# Nanobody substitutions against a gammaproteobacterial reductase

The nanobody covered a patch of a reductase from Gammaproteobacteria made up of two helical stretches and the loops beside them. One helix presented glutamate, glutamine and arginine side chains, the other a glutamate next to a leucine, and a histidine-glycine-isoleucine loop offered exposed backbone.

Target sequence: MLTLYGISNCDTVRKARKWLDAQNIAYQFHDFRKDGLSSEHIQRWIEQIGVDTLVNKRGTTWRQLPSDKRDAASPQDIEALLLESPTLIKRPLLEGHGICHVGFSETTYTELTNGVCDE

Starting nanobody: EVQLLESGGGEVQPGGSLRLSCAASGFTLSLIAMSWYRQAPGKQREWVSVIFVDGRTSYAESVKGRFTISRDNAKNTLYLQMSSLRAEDTAVYYCAKGFESYYSSGPGYWGQGTLVTVKP

Predicted structure:
């Protein structure tokens, strides 16, 4: 089962959902805010794709951290930050069938979802 | 169509080396965590190694220091370099799309495997 994570009113998330629906690919949507976010979600994603890939480092919250804090941040510090401020998580995040991927483009989703069709 | 085709298995003496290959088709190997598993006769399949999208690698304790996972993105191929082979390493080795851990549900697709036999 594929799960698409994000925030439902985000344009890129809506584009990803529209694409998946058009391809008749089965998935569940999980909204960070409405459906919740756990330490296990964060730990799993950090394991699979790394902090640099998972975290939106172009946002003001992350950029406003002191540089020594950014350089010294432990995985536990990053986990706590993302639980407190889920908007720092890059979205959408697609997970399942060995996939853990942030962001959306039709080209990439075509490559990722090949072979996960329901037949 | 997704395919994972393992090769490079064979017979080897204890202390010997082998390099396993896994040619991937139907997807871009570098976009997904890729892993090796093995299954010895009469045993459950066990995790051996993983390479993550960002290039980080991890190994089962039983193979750490002896096995090296790598990939060639231009050839869309995953590798497992095995050295200092022991009788306990005798198993069918599987390439897998994805990775199972405490936090993860496991691979989404498996190859058919390649046999490695370490003979006395």
């Amino acid at each position: 089962m594929l799960t698409l994570y994000g925030i439902s009113n985000c344009d890129t998330v809506r584009k990803a959902r529209k694409w998946l629906d058009a391809q008749n690919i089965a998935y569940q949507f999980h909204d960070f805010r409405k459906d919740g976010l756990s330490s296990e979600h964060i730990q799993r994603w950090i394991e699979q794709i790394g902090v640099d890939t998972l975290v939106n480092k172009r946002g003001t919250t992350w950029r406003q951290l002191p540089s020594d804090k950014r350089d010294a941040a432990s995985p536990q510090d990053i986990e706590a930050l993302l639980l407190e401020s889920p908007t720092l998580i890059k979205r959408p995040l697609l997970e399942g069938h060995g996939i853990c991927h942030v962001g959306f483009s039709e080209t990439t989703y075509t490559e990722l979802t090949n072979g996960v069709c329901d037949e | 169509e997704v395919q994972l085709l393992e090769s490079g298995g064979g017979e080897v003496q204890p202390g010997g080396s082998l390099r396993l290959s896994c040619a991937a088709s139907g997807f871009t190997l570098s976009l997904i965590a890729m892993s090796w598993y093995r299954q010895a006769p009469g045993k459950q399949r066990e995790w051996v190694s993983v390479i993550f999208v960002d290039g980080r690698t991890s190994y089962a304790e039983s193979v750490k220091g002896r096995f090296t996972i790598s990939r060639d993105n231009a050839k869309n191929t995953l590798y497992l370099q095995m050295s200092s082979l022991r009788a306990e390493d005798t198993a069918v080795y599987y390439c897998a799309k994805g990775f199972e851990s405490y936090y993860s549900s496991g691979p989404g697709y498996w190859g058919q495997g390649t046999l490695v036999t370490v003979k006395p």

All structures and effects on binding were computed rather than measured, and the predictions may be mistaken. Each round altered the reference, meaning the best design up to that point. Numbering runs sequentially along each chain and follows no antibody scheme. Target residues are labelled as such, and all others belong to the nanobody.

Round 1. T28H replaced a CDR1 threonine that hydrogen-bonded to target Glu111. The variant ranked better and became the reference. His28 kept a hydrogen bond to that glutamate, added another through its backbone and lay against the residue, while Leu31 gained contact with target Thr108 and Glu111. The imidazole probably helped by combining a polar group with a broader packing surface.

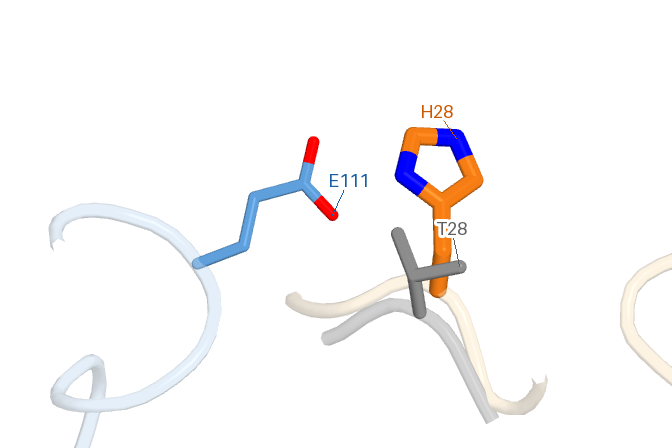
T28H beside target Glu111, with the old side chain in gray, the new one in orange and the target in blue. In every panel, a dashed line is a polar contact in that particular model; a bond that most other predictions lack is treated as absent in the text.

Round 2. Lys97 in CDR3, which donated a hydrogen bond to the backbone of target Leu112, was shortened by K97T. The calculation strongly disfavored this and gave no reliable placement of the nanobody. Threonine presumably could not reach the carbonyl served by the long lysine side chain.

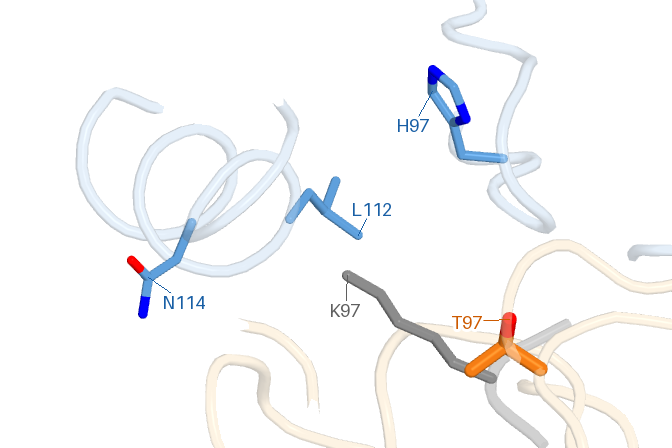
K97T with target His97, Leu112 and Asn114.

Round 3. L31Q and K97V together replaced a CDR1 leucine resting on target Thr108, Glu111 and Leu112, and the lysine bonded to the target Leu112 backbone. The pair ranked far worse, and its binding mode was uncertain. Lost nonpolar packing, the lost hydrogen bond or both could have been responsible.

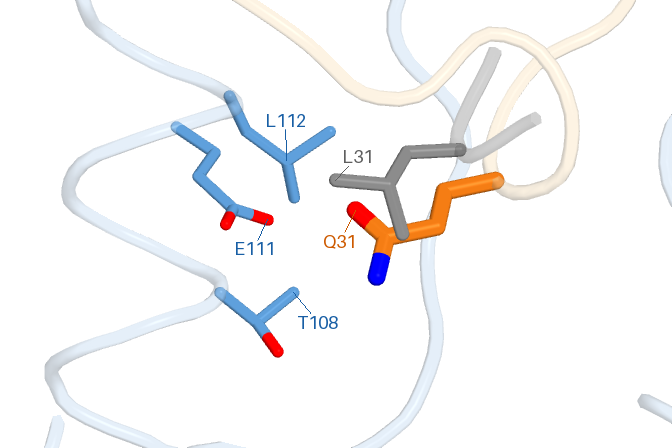
L31Q with target Thr108, Glu111 and Leu112.

Round 4. In CDR2, F52N exchanged a ring lying against target Glu47 and Gln48 for a small amide. It ranked far worse, and no dependable complex emerged. Glutamate and glutamine have nonpolar stems beneath their polar tips, which phenylalanine probably covered better than asparagine could.

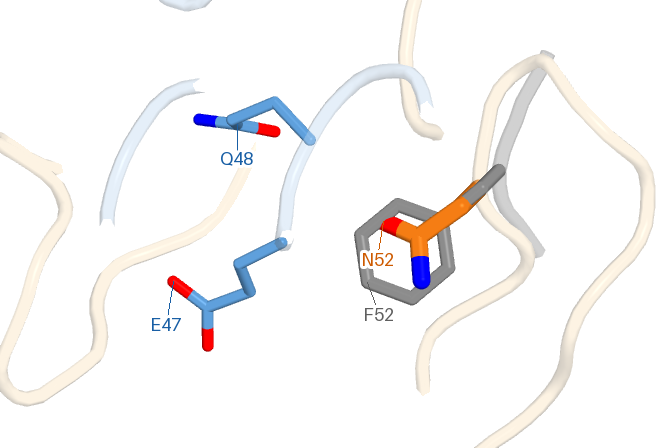
F52N with target Glu47 and Gln48.

Round 5. F52S removed the same ring, while S104Y enlarged a CDR3 serine hydrogen-bonded to target Glu47 and Gln48. The combination was heavily disfavored by the calculation and could not be positioned with confidence. Both substitutions faced the same stretch of helix, so lost packing could not be separated from possible crowding by tyrosine.

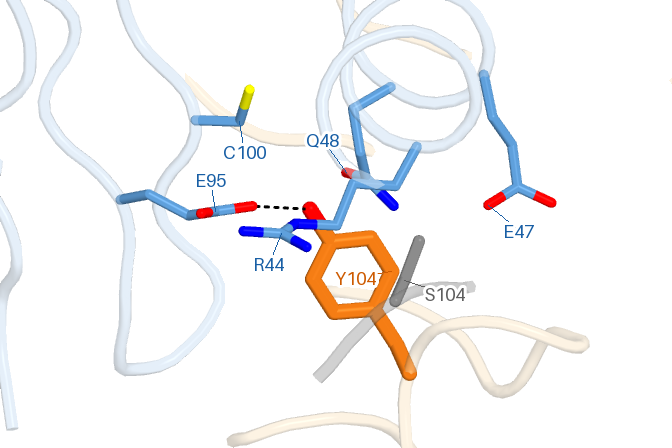
S104Y with target Arg44, Glu47, Gln48, Glu95 and Cys100.

Round 6. F99Y and G108S altered two CDR3 positions. Phe99 had only grazed target Glu47 and Gln48, and Gly108 had shared a main-chain hydrogen bond with target His97. The variant ranked worse. Tyr99 hydrogen-bonded to target Glu47 and Ser108 to the target His97 backbone, but Ser104 lost its bond to target Gln48, and Ile32 moved from target Leu112 to target Gly98 and Ile99. The new bonds may have come at the cost of shifting their neighbors.

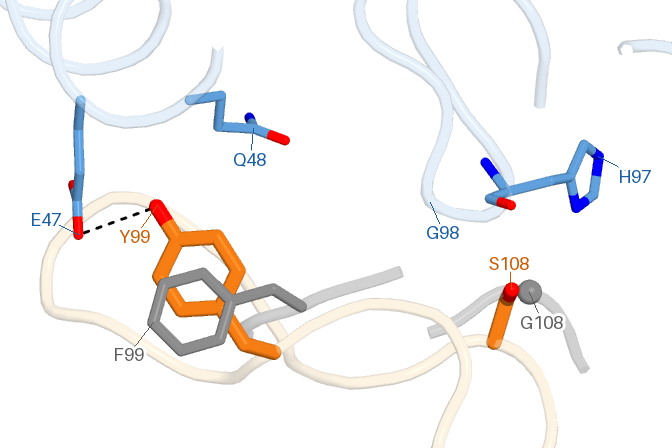
F99Y and G108S with target Glu47, Gln48, His97 and Gly98.

Round 7. K97Q put a neutral amide in place of the amine bonded to the target Leu112 backbone. This ranked far worse, with no trustworthy pose. Glutamine can also donate hydrogen bonds, so the result suggested that lysine's length or charge mattered.

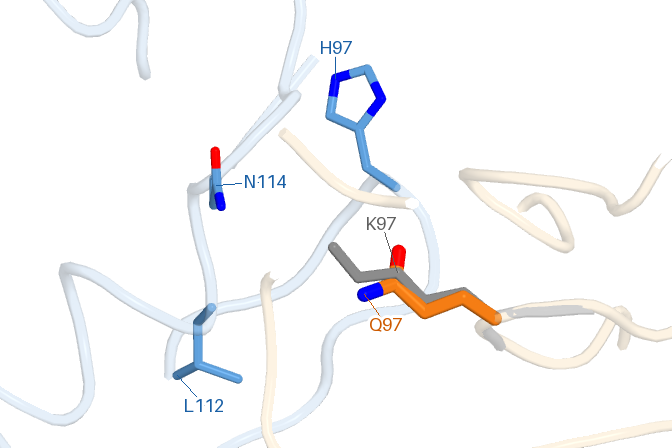
K97Q laid onto the reference pose, near target His97, Leu112 and Asn114.

Round 8. G98A added a methyl group to the nanobody's Gly98, a CDR3 residue in faint contact with the target's own Gly98. The calculation strongly disfavored it and left the docking unresolved. There may have been no room for a side chain, or the loop may have needed backbone angles that suit glycine.

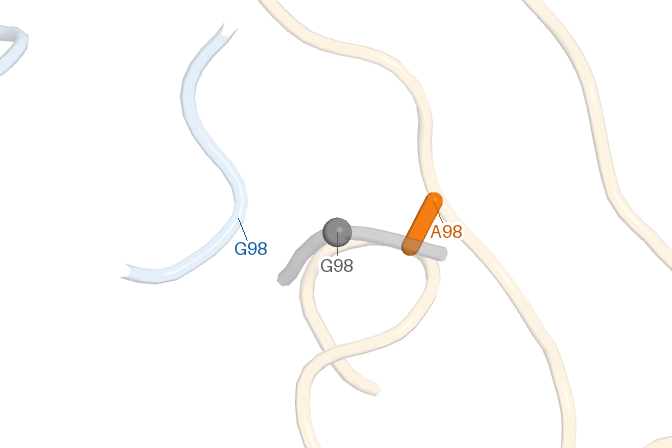
G98A laid onto the reference pose, opposite target Gly98.

Round 9. With K97L, the lysine bonded to the target Leu112 backbone gave way to a purely nonpolar residue. The design ranked worse. Leu97 settled against target Gly98, and at target Asn114 a backbone hydrogen bond from Glu1 replaced packing by Val2. Leucine's packing seemed to make up for only part of the lost lysine bond.

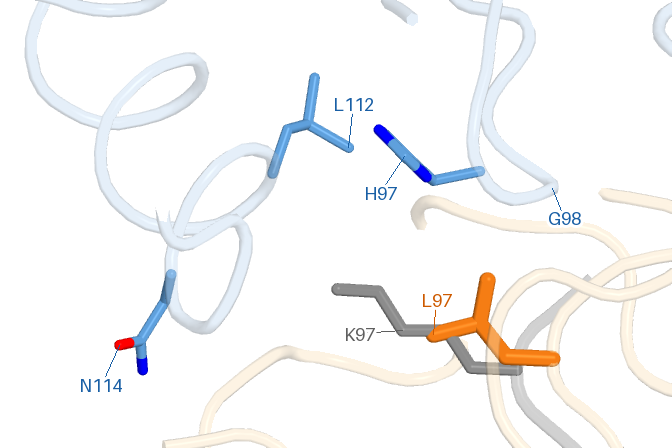
K97L with target His97, Gly98, Leu112 and Asn114.

Round 10. I32F enlarged a CDR1 side chain that sat against target Leu112. It ranked about level with the reference and was not kept. Phe32 reached target Gly98 and Ile99 as well, and Asp54 met target Ile49, while Val2 left target Asn114. The site apparently accepted either hydrophobic residue without rewarding the extra bulk.

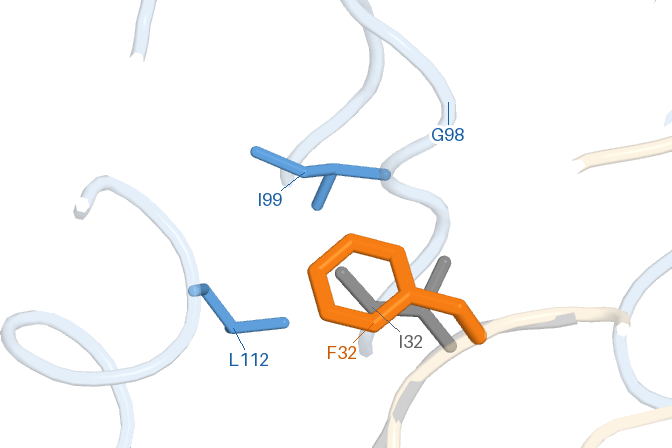
I32F with target Gly98, Ile99 and Leu112.

Round 11. R56N and K97S shortened two basic residues that hydrogen-bonded to the target backbone, Arg56 of CDR2 at target Glu47 and Lys97 at target Leu112. The result ranked far worse and lacked a credible pose. Since replacing Lys97 alone had already been costly, the share due to Arg56 remained unknown.

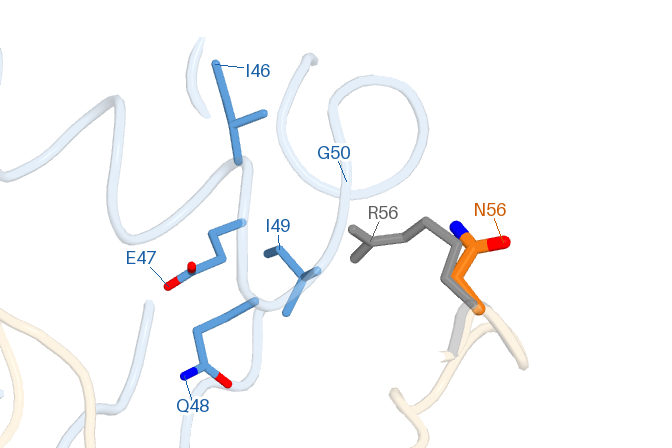
R56N laid onto the reference pose, along target Ile46 to Gly50.

Round 12. S104G removed the hydroxyl that hydrogen-bonded to target Glu47 and Gln48. The calculation favored it, and it joined T28H in the reference. Gly104 made no lasting target contact. Elsewhere Val2 met target Gly115, Ile32 met target Ile99 and Lys97 bonded to the target Glu111 backbone, while Leu31 left target Thr108 and Tyr103 left target Gln43. Glycine may have let CDR3 relax, though this exchange of contacts did not clearly explain the gain.

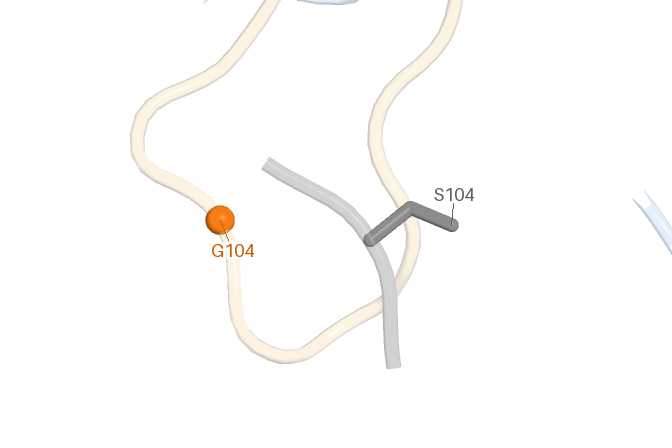
S104G with the earlier binder laid onto the new pose and no target residue near enough to draw.

Round 13. G108T placed a branched side chain on the glycine whose backbone paired with that of target His97. It ranked worse. Thr108 leaned on the histidine without the hydrogen bond, and Val2 lost target Gly115, although Phe27 and Tyr103 gained packing on target Glu111 and Arg44, respectively. The branch probably hindered the close approach of the two backbones.

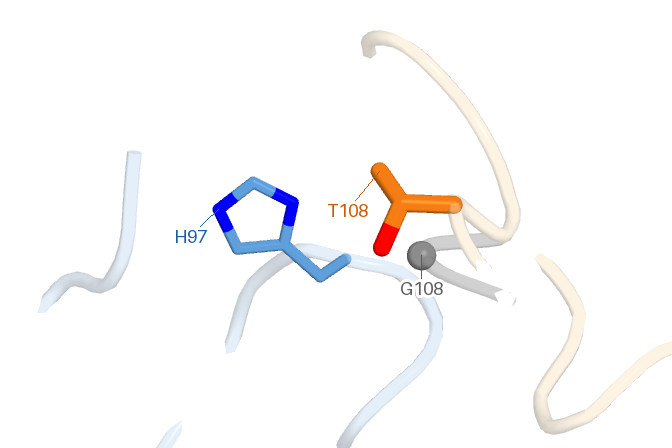
G108T next to target His97.

Round 14. F27Q and P107N changed two residues with marginal contacts, Phe27 of CDR1 near target Glu111 and Pro107 of CDR3 near target His97 and Gly98. The pair was disfavored by the calculation. Gln27 bonded to the target Glu111 backbone, but His28 lost its backbone bond to that residue, Val2 and Ile32 lost some packing, and Asn107 stayed peripheral. Phe27 may have supported the shape of CDR1, though neither substitution was tested alone.

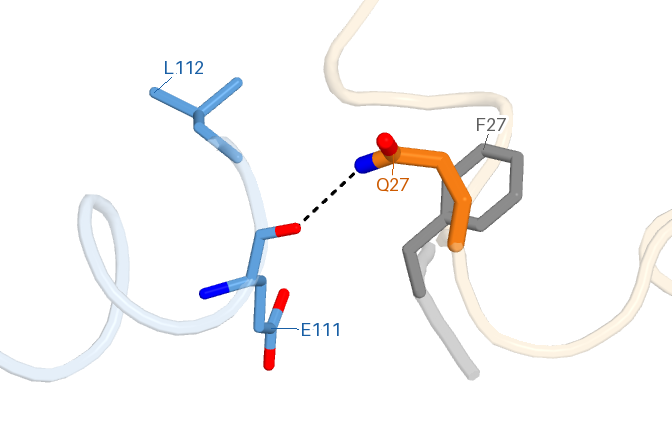
F27Q with target Glu111 and Leu112.

Round 15. G98L introduced a bulky side chain where the nanobody's glycine skimmed target Gly98. It ranked far worse, with no well-defined complex. As with alanine, tight space or a need for glycine's backbone freedom was the likely cause.

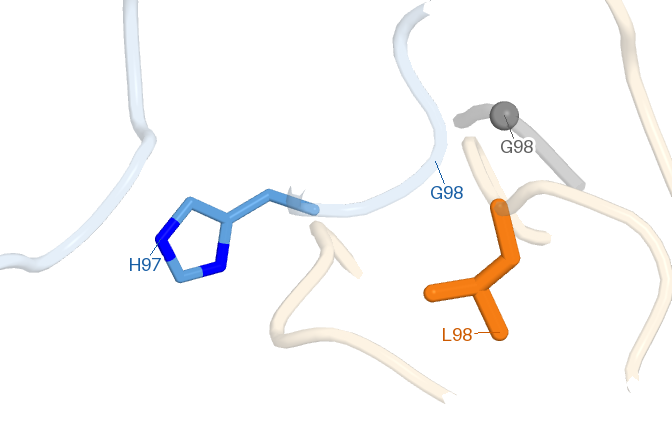
G98L laid onto the reference pose, near target His97 and Gly98.

Round 16. R56Q and F99A were made together. Arg56 bonded to the target Glu47 backbone, and in this reference the main chain of Phe99 bonded to target Gln48 and to the backbone of target Gly98. The calculation disfavored the pair by a wide margin and found no convincing arrangement. The arginine's reach, the ring's support of CDR3 or both may have been needed.

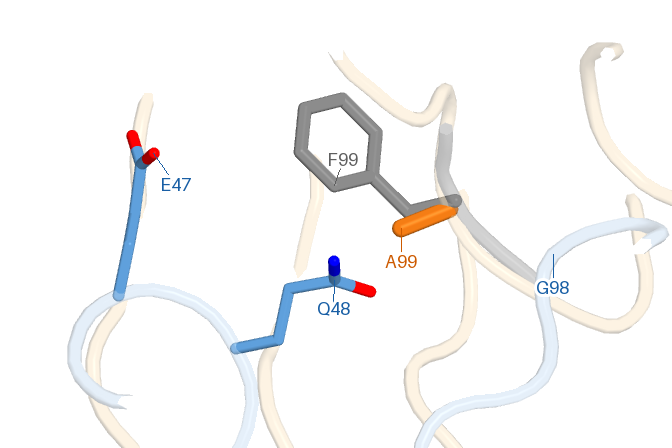
F99A with target Glu47, Gln48 and Gly98.

Round 17. F99T changed only the phenylalanine whose main chain bonded to target Gln48 and Gly98. This ranked far worse. Thr99 merely brushed those residues, both hydrogen bonds were gone, and Val2 lost target Gly115. Although the bonds came from the backbone, the ring probably held that backbone in position.

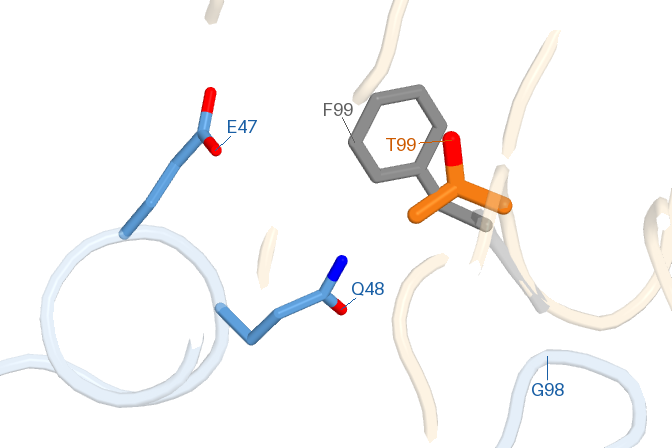
F99T with target Glu47, Gln48 and Gly98.

Round 18. S58K lengthened a CDR2 serine with no stable target contact, and P107V replaced the proline at the edge of target His97 and Gly98. The variant ranked better, and both substitutions were carried forward. Lys58 formed a salt bridge with target Glu47, while Val107 hardly met the target. Tyr103 gained contacts with target Gln43 and Arg44, and Leu31 with target Leu112, as Val2 and Ile32 gave up some packing. The charge pair was a plausible cause, but its effect was not isolated.

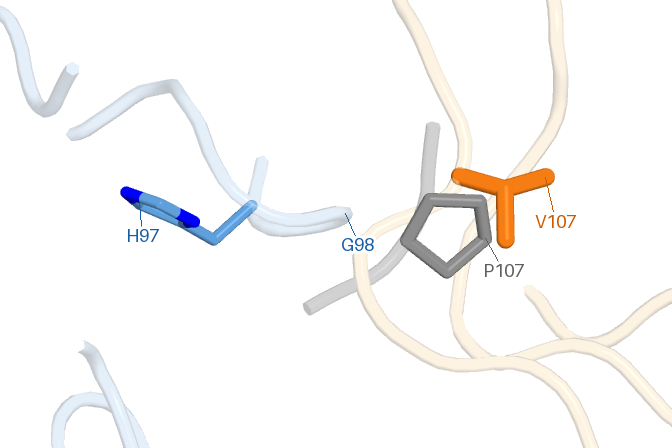
P107V with target His97 and Gly98.

Round 19. F52Y added a hydroxyl to the ring covering target Glu47 and Gln48, and G108V enlarged a glycine now only lightly touching target His97 and Gly98. Together they ranked far worse. Tyr52 kept the packing and hydrogen-bonded to target Glu47, and Val108 rested on target His97. However, the Lys58 salt bridge, the Phe99 bond to target Gln48 and the Ile32 contact with target Leu112 disappeared. Tyrosine may have competed with lysine for the glutamate, or valine may have displaced CDR3.

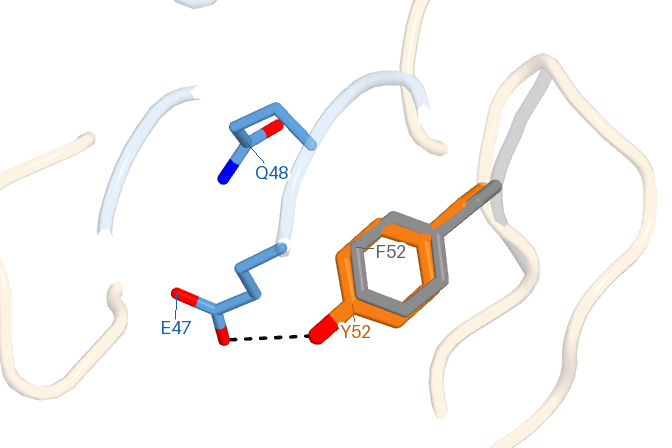
F52Y with target Glu47 and Gln48.

The best design came from round 18 and carried T28H, S58K, S104G and P107V. It ranked far better than the start, and its interface was predicted with moderate confidence.

Final nanobody: EVQLLESGGGEVQPGGSLRLSCAASGFHLSLIAMSWYRQAPGKQREWVSVIFVDGRTKYAESVKGRFTISRDNAKNTLYLQMSSLRAEDTAVYYCAKGFESYYGSGVGYWGQGTLVTVKP

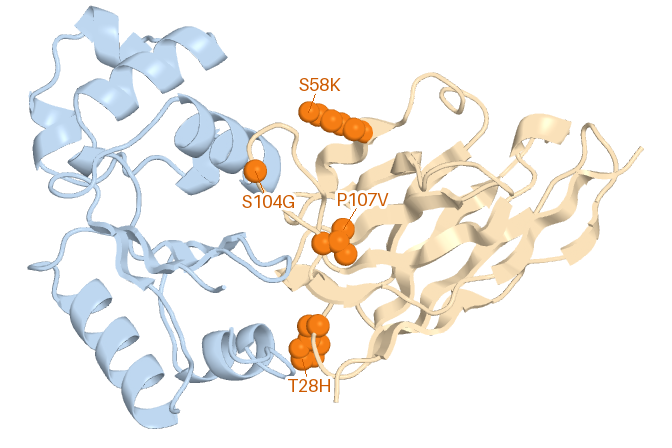
The final complex, with the target in pale blue, the nanobody in pale orange and side chains that differ from the start as orange spheres.

Against this target, the predictions favored a binder that engaged both helices. Around target Glu47 and Gln48 they preferred phenylalanine at binder positions 52 and 99, accompanied by the positive charge of Lys58 and hydrogen bonds from Arg56 and Ser101, with Tyr103 lying over target Glu40, Gln43 and Arg44. Around target Glu111 and Leu112 they preferred histidine at 28 and lysine at 97, alongside hydrophobic residues at 31 and 32, the latter either isoleucine or phenylalanine. In CDR3 they favored glycine at 98, 104 and 108.

The predictions argued against replacing Lys97, shrinking either ring at 52 or 99, or adding a side chain at 98 or 108. Tyrosine at 52 or 99 was tried only in pairs, both disfavored, so an added hydrogen bond was no guarantee of a better rank when neighboring contacts were lost.